Side-chain changes in a minibinder against a MOSC domain-containing protein

The target was a MOSC domain-containing protein from Bacillaceae.

Target sequence: MGKVVALSIGKEKSFTWKERNIQSAIGKEKVNEAILTFDGFVGDGVANTAFHGGKERAVCYYPYEHYKKWEEEFKATINPPAFGENICGTEFTEHNTYIGDIFSLGDAVVQVTQGRVPCSTISKYNQIDTFLSRIVETCYTGYFLKVLEEGVVSERSTFQLLDRPQDKVSVWDATKVMLLDRKNKDAMLSILQIEQLAEDWKNRYKKALEKIN

Starting binder sequence: MDEEEQEELNEYLDILLYMAEEKGFSDETLAKIKEFAYENPEDFLDMLYGMDPEEHLKYLKKIV

Folding the sequences together gives this model.
Amino acid sequence: MGKVVALSIGKEKSFTWKERNIQSAIGKEKVNEAILTFDGFVGDGVANTAFHGGKERAVCYYPYEHYKKWEEEFKATINPPAFGENICGTEFTEHNTYIGDIFSLGDAVVQVTQGRVPCSTISKYNQIDTFLSRIVETCYTGYFLKVLEEGVVSERSTFQLLDRPQDKVSVWDATKVMLLDRKNKDAMLSILQIEQLAEDWKNRYKKALEKIN
Amino acid sequence: MDEEEQEELNEYLDILLYMAEEKGFSDETLAKIKEFAYENPEDFLDMLYGMDPEEHLKYLKKIV
């Protein structure tokens, strides 16, 4: 049974890295509960604009299982939220979660739409220079979900699989092709068959397929 | 170029510059790659769609 370990929300903030000001929503704050609407969590940052994936990126999820791996690899303390995620949760990693999976999340219902293209802000915020490259290499990026039913989510909520429309393309499979294997025609054709895949990612795979010819 | 394509350019440029820095590219080379991407956004995106990240970096290093 998947559990919420941390629920975090927040708007874009400035932080300083090597004498530069960086605007990012990565430094979210833990909360006990929040209202999840079709547009995302009330009080959350810029992820809800149409040009940033909109409703298909309403919830950012990061697997809690990766925190221990990263702490051991970097010999550092890393506490949620370290990846700008709303939900740090258990049980459902990129490998065992599939595009289109439907979950209960507290009183809400959500659906997996895409993996995540990571940002160098993760390395800067955590002050771990190689973080981004290692995230890209492993494809341990977390993933996005859209909201099917609105509801209250808390730090004590569960994250439970309700339905799996397809079981051929995991979040990890789609993300690996997106980040590391953009000439894999067969994989992209298979991924494009998934109705529930985010429109932005469909468009990116289509453009990549056009370049293979 | 629409806002989705601009976002995609910014996301991948960010990754590529960070990977290039790890591979020991000089600050001058990093600046030239960034300049190429912003001065030639359609060409940069066409390379992205047709190349894996390693191929993209290798090509960019050659032409800047």

All structures and binding effects described here were predicted by computation, and none was measured.

Introducing P53I into the starting binder was predicted to improve binding. In helix 4, the binder's Pro53 had grazed the target's Leu179 and Leu180, whereas isoleucine lightly touched Val136 and Leu179. A branched hydrophobic side chain may suit this nonpolar patch better, although such faint contacts offered only a partial explanation. This mutant became the baseline.

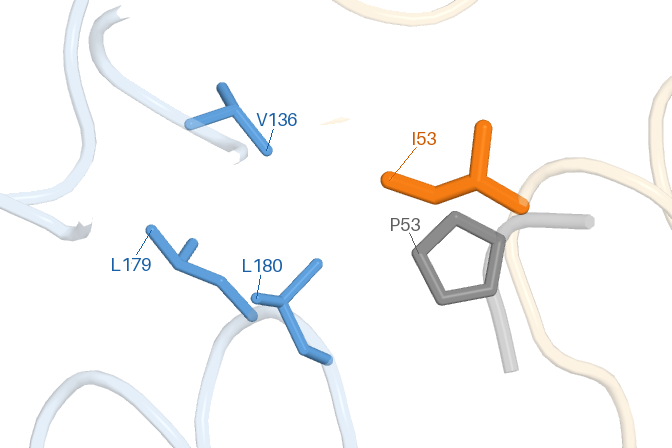
P53I beside the target's Val136, Leu179 and Leu180, with the old side chain in gray, the new one in orange and target residues in blue. These views use one predicted model apiece and draw its polar contacts as dashes; the description keeps to bonds found in a majority of the models.

The predicted effect of E5Y+I15V on binding was strongly detrimental. Both changes lay in helix 1. Tyr5 still rested against the target's Lys207 but could not form the glutamate's salt bridge, and the binder's Glu8 lost its bridge to target Arg182. Val15, like the isoleucine, only brushed the target's Val117, Pro118, Leu132 and Val136. The shorter side chain may have filled that hydrophobic site less well, but the two changes could not be separated.

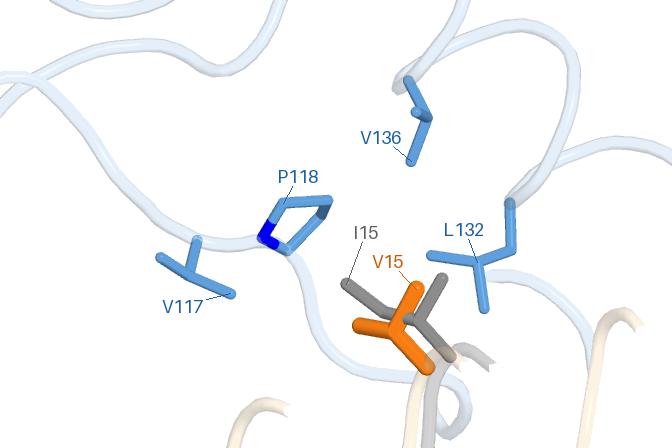
I15V with the target's Val117, Pro118, Leu132 and Val136.

The binder with E4I+D14Y was predicted to underperform the baseline by a wide margin. Its Asp14 had hydrogen-bonded to both the side chain and backbone of the target's Ser120. Tyrosine made neither bond and lay against target Arg20 and Ile22 instead, while the binder's Tyr18 lost its hydrogen bond to the target's Asp129 backbone. Ile4 removed a like charge near target Asp200, but also a hydrogen bond to Asn203. Disruption around Ser120 was a plausible cause of the loss.

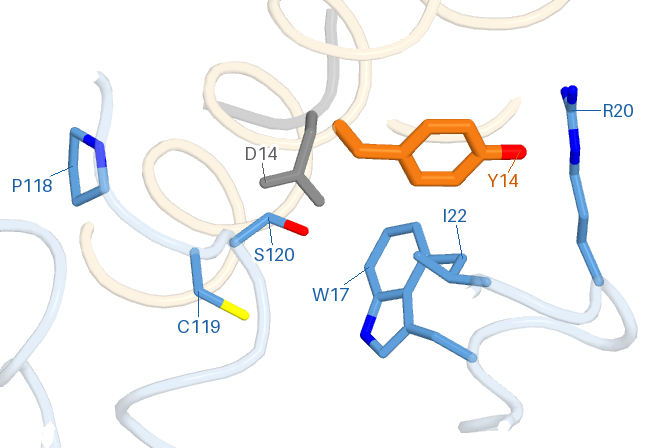
D14Y with target residues including Arg20, Ile22 and Ser120.

With E7K+E8M+I15F+M51F in place, computed binding was far weaker than for the baseline. The mutant could not be placed reliably on the target, so its new contacts were unknown. The binder's Glu7 had paired with target Arg57, and Glu8 with Arg182 and Arg204, while Ile15 and the loop residue Met51 had made only light contact. Lost charge complementarity or crowding by the new rings could have contributed.

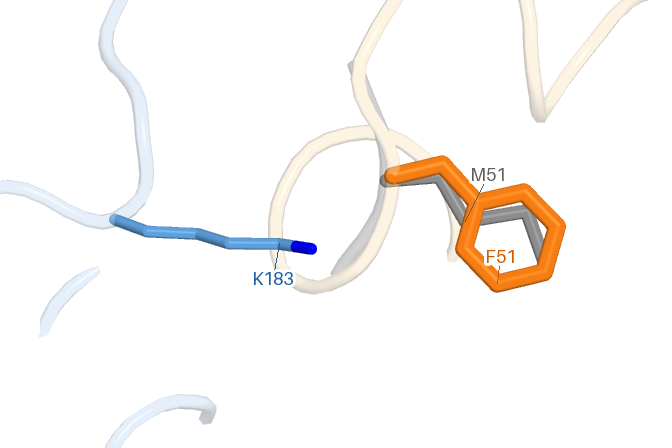
M51F near the target's Lys183, with the mutant laid onto the baseline's pose.

E3P+D14I probably impaired binding, and the predicted loss was large. Pro3 gained a contact with the target's Phe51, where glutamate had no steady partner. Ile14 remained against target Ser120, but its nonpolar side chain could not replace the aspartate's hydrogen bonds. This again suggested a need for a short hydrogen-bond acceptor at binder position 14, although proline near the start of helix 1 may have added to the cost.

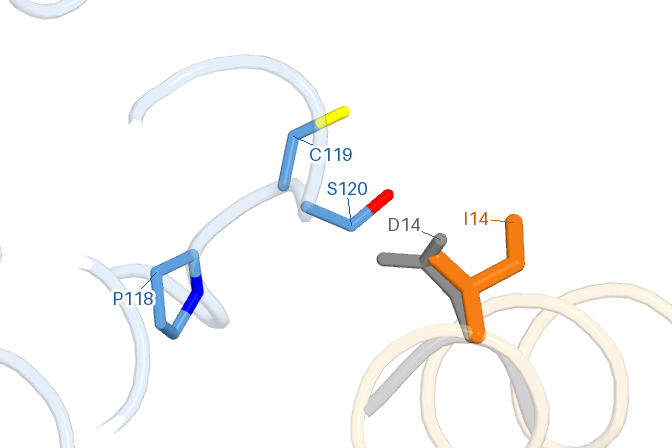
D14I with the target's Pro118, Cys119 and Ser120.

Giving the binder D52S resulted in essentially no change in predicted binding. Asp52, in the loop before helix 4, had no persistent target contact in this baseline, and serine only skimmed the target's Leu180. Exchanging these small polar residues apparently gained and lost little, and the baseline was retained.

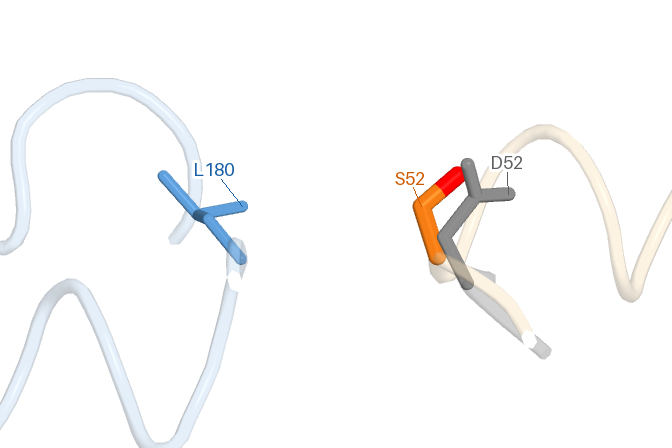
D52S beside the target's Leu180.

The computed effect of D46N+I53K on binding was detrimental. In helix 3, Asn46 stayed against the target's Lys211 but lacked the charge for the aspartate's salt bridge. Lys53 left the target's Val136 and Leu179 for a glancing contact with Glu137, and the binder's Leu48 no longer rested on target Arg182. Either the missing ion pair or a charge introduced beside a nonpolar patch could have accounted for the result.

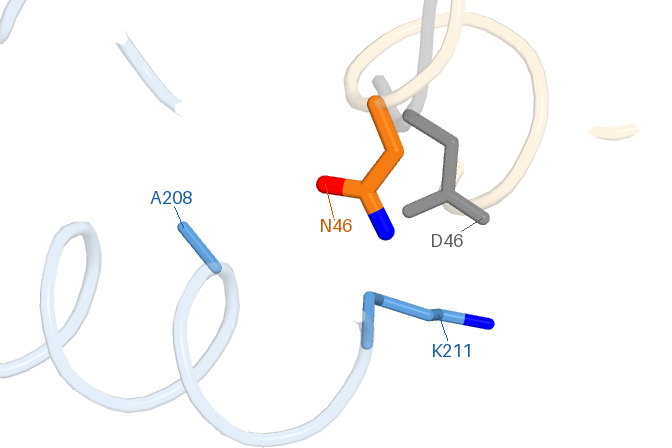
D46N with the target's Ala208 and Lys211, with the old binder laid onto the new pose.

The binder with E7A+E22L+D46S+Y49R roughly matched the baseline in predicted binding. Ala7 and Ser46 gave up salt bridges to the target's Arg57 and Lys211, and Leu22 traded a hydrogen bond to target Ser133 for contact with Asp129. Arg49 kept the tyrosine's contacts with target Ala208 and Lys211 but brought a like charge near Arg182. Gains elsewhere may have compensated, as the binder's Met19 reached target Leu132 and its Glu21 paired with target Arg20. The changes were not carried forward.

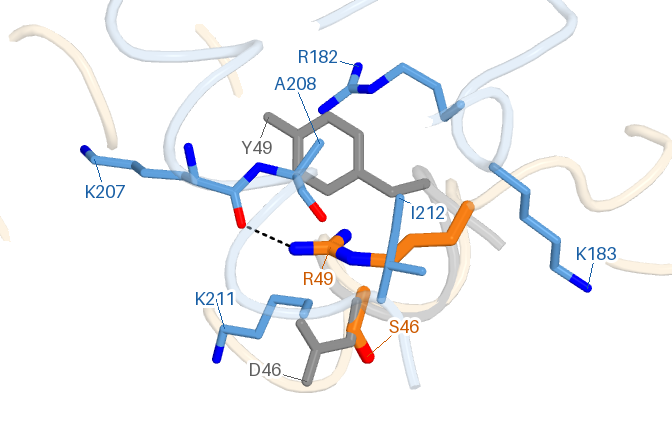
Y49R+D46S with target residues including Arg182, Lys183, Ala208 and Lys211, with the old binder laid onto the new pose.

With E5A+Y18H in place, modelled binding was about the same as for the baseline, which was kept. Ala5 could not form a salt bridge with the target's Lys207, suggesting that this pair was dispensable. His18 made less extensive contact than tyrosine, but it stayed against target Ser120 and Leu132, kept the hydrogen bond to the Asp129 backbone and added one to Ser123. A smaller polar ring appeared adequate here.

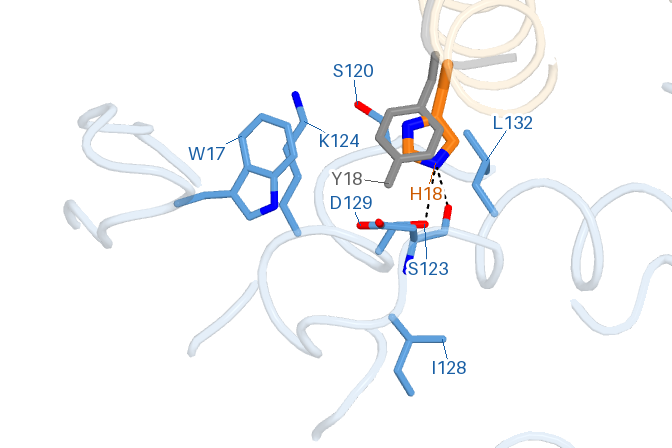
Y18H with target residues including Ser120, Ser123, Asp129 and Leu132.

E5Q+E7R probably made no difference to binding, according to the prediction, and was not adopted. Neutral Gln5 lost the salt bridge to the target's Lys207. Reversing the charge at binder position 7 replaced attraction to target Arg57 with a like-charge approach, but Arg7 also formed a salt bridge with target Asp200. Having both charges within reach may have let this site accommodate the reversal.

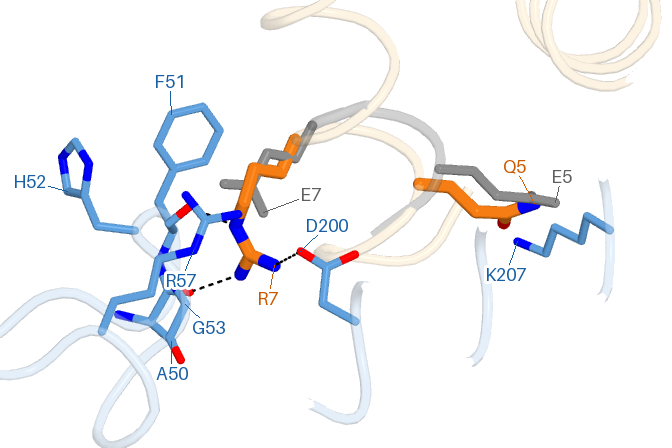
E7R+E5Q with target residues including His52, Arg57, Asp200 and Lys207.

When the binder took on Y18F, the predicted result was no appreciable change in binding. Without the hydroxyl, Phe18 lost the hydrogen bond to the target's Asp129 backbone, but its ring still lay against Ser120, Ser123, Lys124 and Leu132 and also reached Trp17. Ring packing therefore seemed sufficient in this setting. The baseline kept Tyr18.

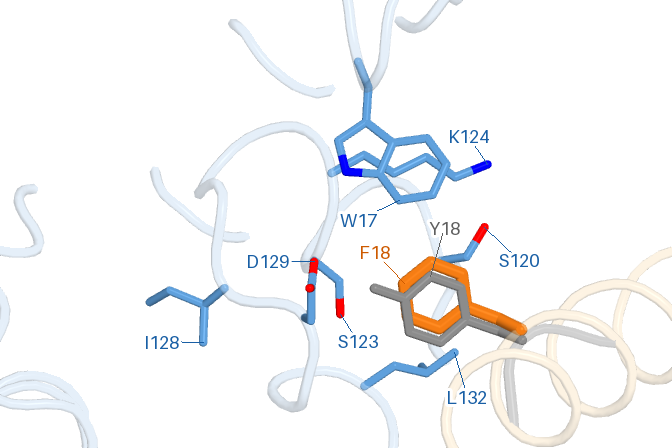
Y18F with target residues including Trp17, Lys124, Asp129 and Leu132.

The modelled effect of E8V+M51K on binding was neutral, and the baseline stood. Val8 surrendered the glutamate's salt bridges to the target's Arg182 and Arg204 but remained in contact with Arg204. Lys51, like the methionine, scarcely met the target. New interactions, including a hydrogen bond from the binder's Leu48 backbone to target Arg182, may have offset the lost ion pairs.

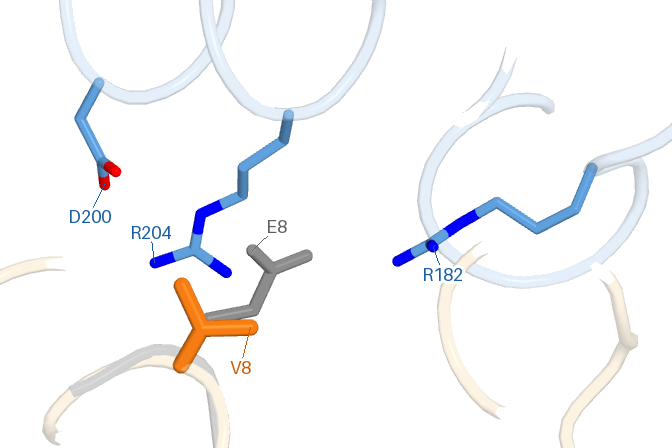
E8V with the target's Arg182, Asp200 and Arg204.

The binder with E8W+Y12E+I15V+E22L was predicted to underperform the baseline. Its Tyr12 had hydrogen-bonded to the target's Met178 backbone and to Arg182, whereas Glu12 offered only a salt bridge to Arg182. Trp8 lay on target Arg204 without the former ion pairs, Val15 lost light contacts with target Val117 and Val136, and Leu22 again shifted to target Asp129. Reduced nonpolar bulk at positions 12 and 15 was a possible cause, though neither change was tested alone.

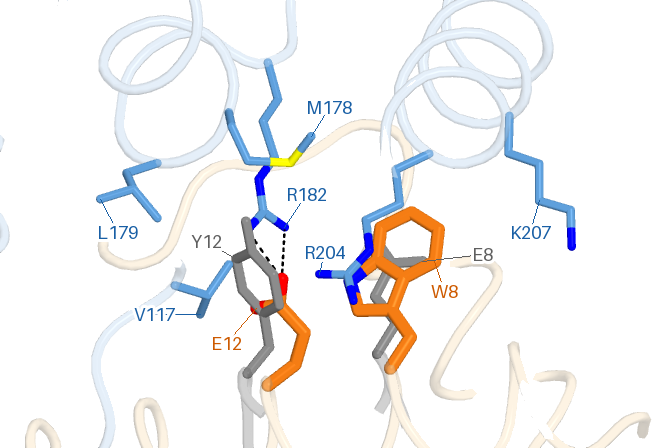
Y12E+E8W with target residues including Val117, Met178, Arg182 and Arg204.

With Y12F+E22Q in place, predicted binding was stronger than for the baseline. Phe12 exchanged the tyrosine's hydrogen bonds for packing against the target's Val117, Met178 and Leu179 while still touching Arg182, which suggested that this site preferred a nonpolar ring. Gln22 moved from target Thr130 and Ser133 to Asp129, where a neutral amide may be more welcome than an acid. The binder's Asp2 also gained a salt bridge to target Lys207. Both changes joined P53I in the baseline, their separate contributions unresolved.

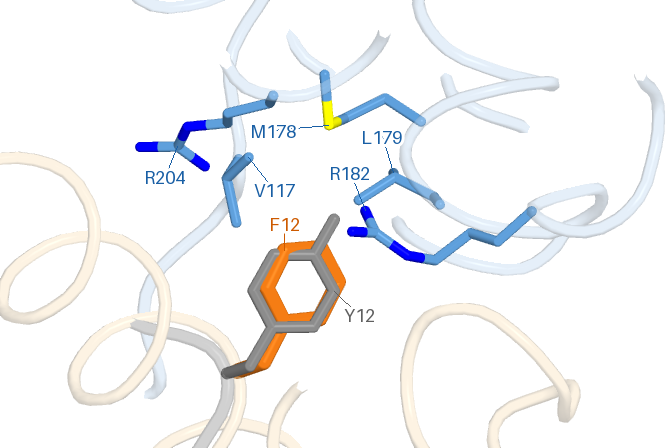
Y12F with the target's Val117, Met178, Leu179, Arg182 and Arg204.

E21P probably impaired binding, judging by the prediction. The binder's Glu21 had only grazed the target's Trp17 and Arg20, and proline made no lasting contact. Losses appeared further along helix 1, where Asp2 and Glu11 lost salt bridges to target Lys207 and Arg57, and Ile15 came away from target Leu132. Because proline cannot donate a backbone hydrogen bond, it may have distorted the helix carrying these residues.

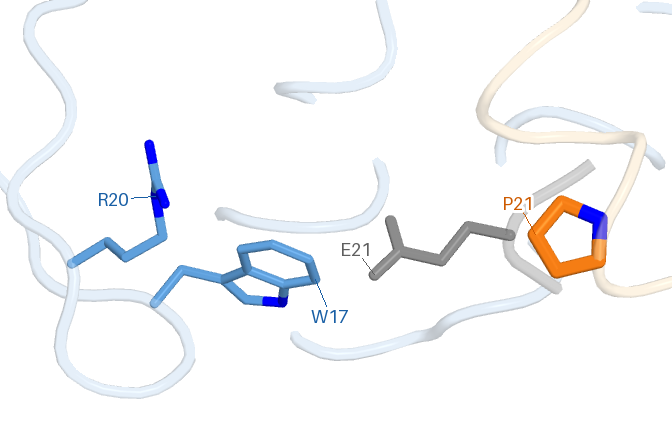
E21P with the target's Trp17 and Arg20.

Adding E7F+E8V+L48V+M51N to the binder resulted in a predicted improvement in binding. Phe7 lay against the target's Phe51 and Arg57 and removed a negative charge near Asp200. Val8 lost the salt bridge to target Arg182 but kept contact with Arg204. Val48 retained the backbone hydrogen bond to target Arg182 without the leucine's packing, and Asn51 made only slight contact. Nearby, new hydrogen bonds joined the binder's Gly50 backbone to target Lys183 and its Asp52 to the target's Asp181 backbone. Aromatic packing and a better-seated loop may both have helped, and all four changes entered the baseline.

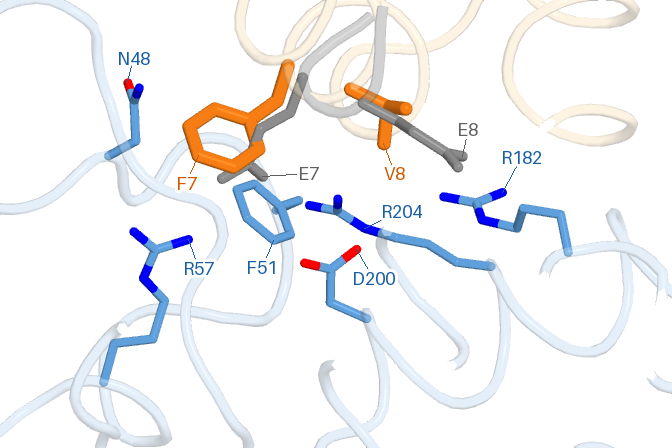
E7F+E8V with target residues including Phe51, Arg57, Asp200 and Arg204.

The predicted effect of Y18F+D52L on binding was severely detrimental. Phe18 preserved the ring's packing but lost the bond to the target's Asp129 backbone. Leu52 still touched target Leu180 but could not make the aspartate's hydrogen bonds to the Asp181 and Arg182 backbone. The binder's Gly50 and Ile53 also lost their backbone bonds to target Lys183 and Leu179. Since Y18F alone had been neutral earlier, D52L was the likelier cause. Serine had been tolerated at position 52, but before Asp52 had engaged the target.

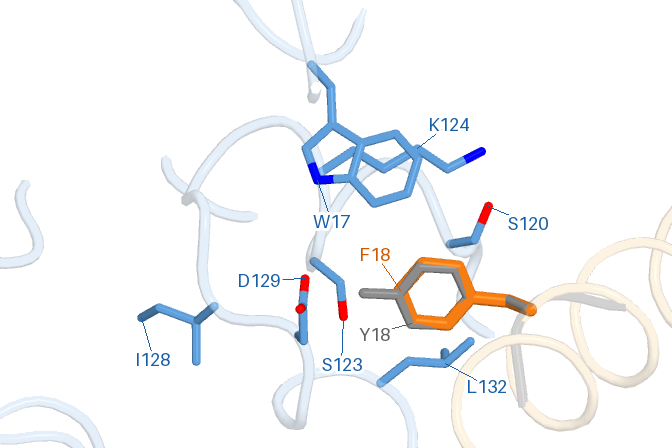
Y18F with target residues including Trp17, Ser120, Asp129 and Leu132.

The best design overall carried E7F+E8V+Y12F+E22Q+L48V+M51N+P53I. It was predicted to bind far better than the starting binder, and its interface was modelled with confidence.

Final binder sequence: MDEEEQFVLNEFLDILLYMAEQKGFSDETLAKIKEFAYENPEDFLDMVYGNDIEEHLKYLKKIV

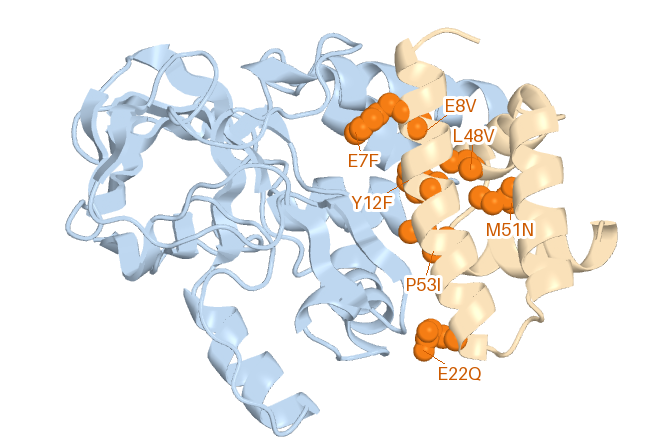
The final complex, with the target in pale blue, the binder in pale orange and side chains that differ from the start as orange spheres.

Taken together, the predictions favored a helix 1 face that combined nonpolar packing with a few polar anchors. The binder's Phe7 met target Phe51 and Arg57, Phe12 met target Val117, and Ile15 met target Leu132. Asp14 supplied hydrogen bonds to target Ser120, and Glu11, which was never varied, paired with target Arg204. Position 18 accepted tyrosine, phenylalanine or histidine as a ring against target Ser120 and Leu132. A second contact region ran from helix 3 into helix 4, where the backbone of binder residues 48 to 50 and the Asp52 side chain hydrogen-bonded to the target's Asp181 to Lys183 loop, and hydrophobic Ile53 covered target Val136 and Leu179.

The salt bridges from binder positions 5, 7 and 8 appeared replaceable. The predictions disfavored proline at position 21 and, on the evidence of combined changes only, bulky replacements for Asp14, a smaller or larger residue in place of Ile15, glutamate at position 12, lysine at position 53, and a nonpolar residue at position 52 once that loop had engaged the target.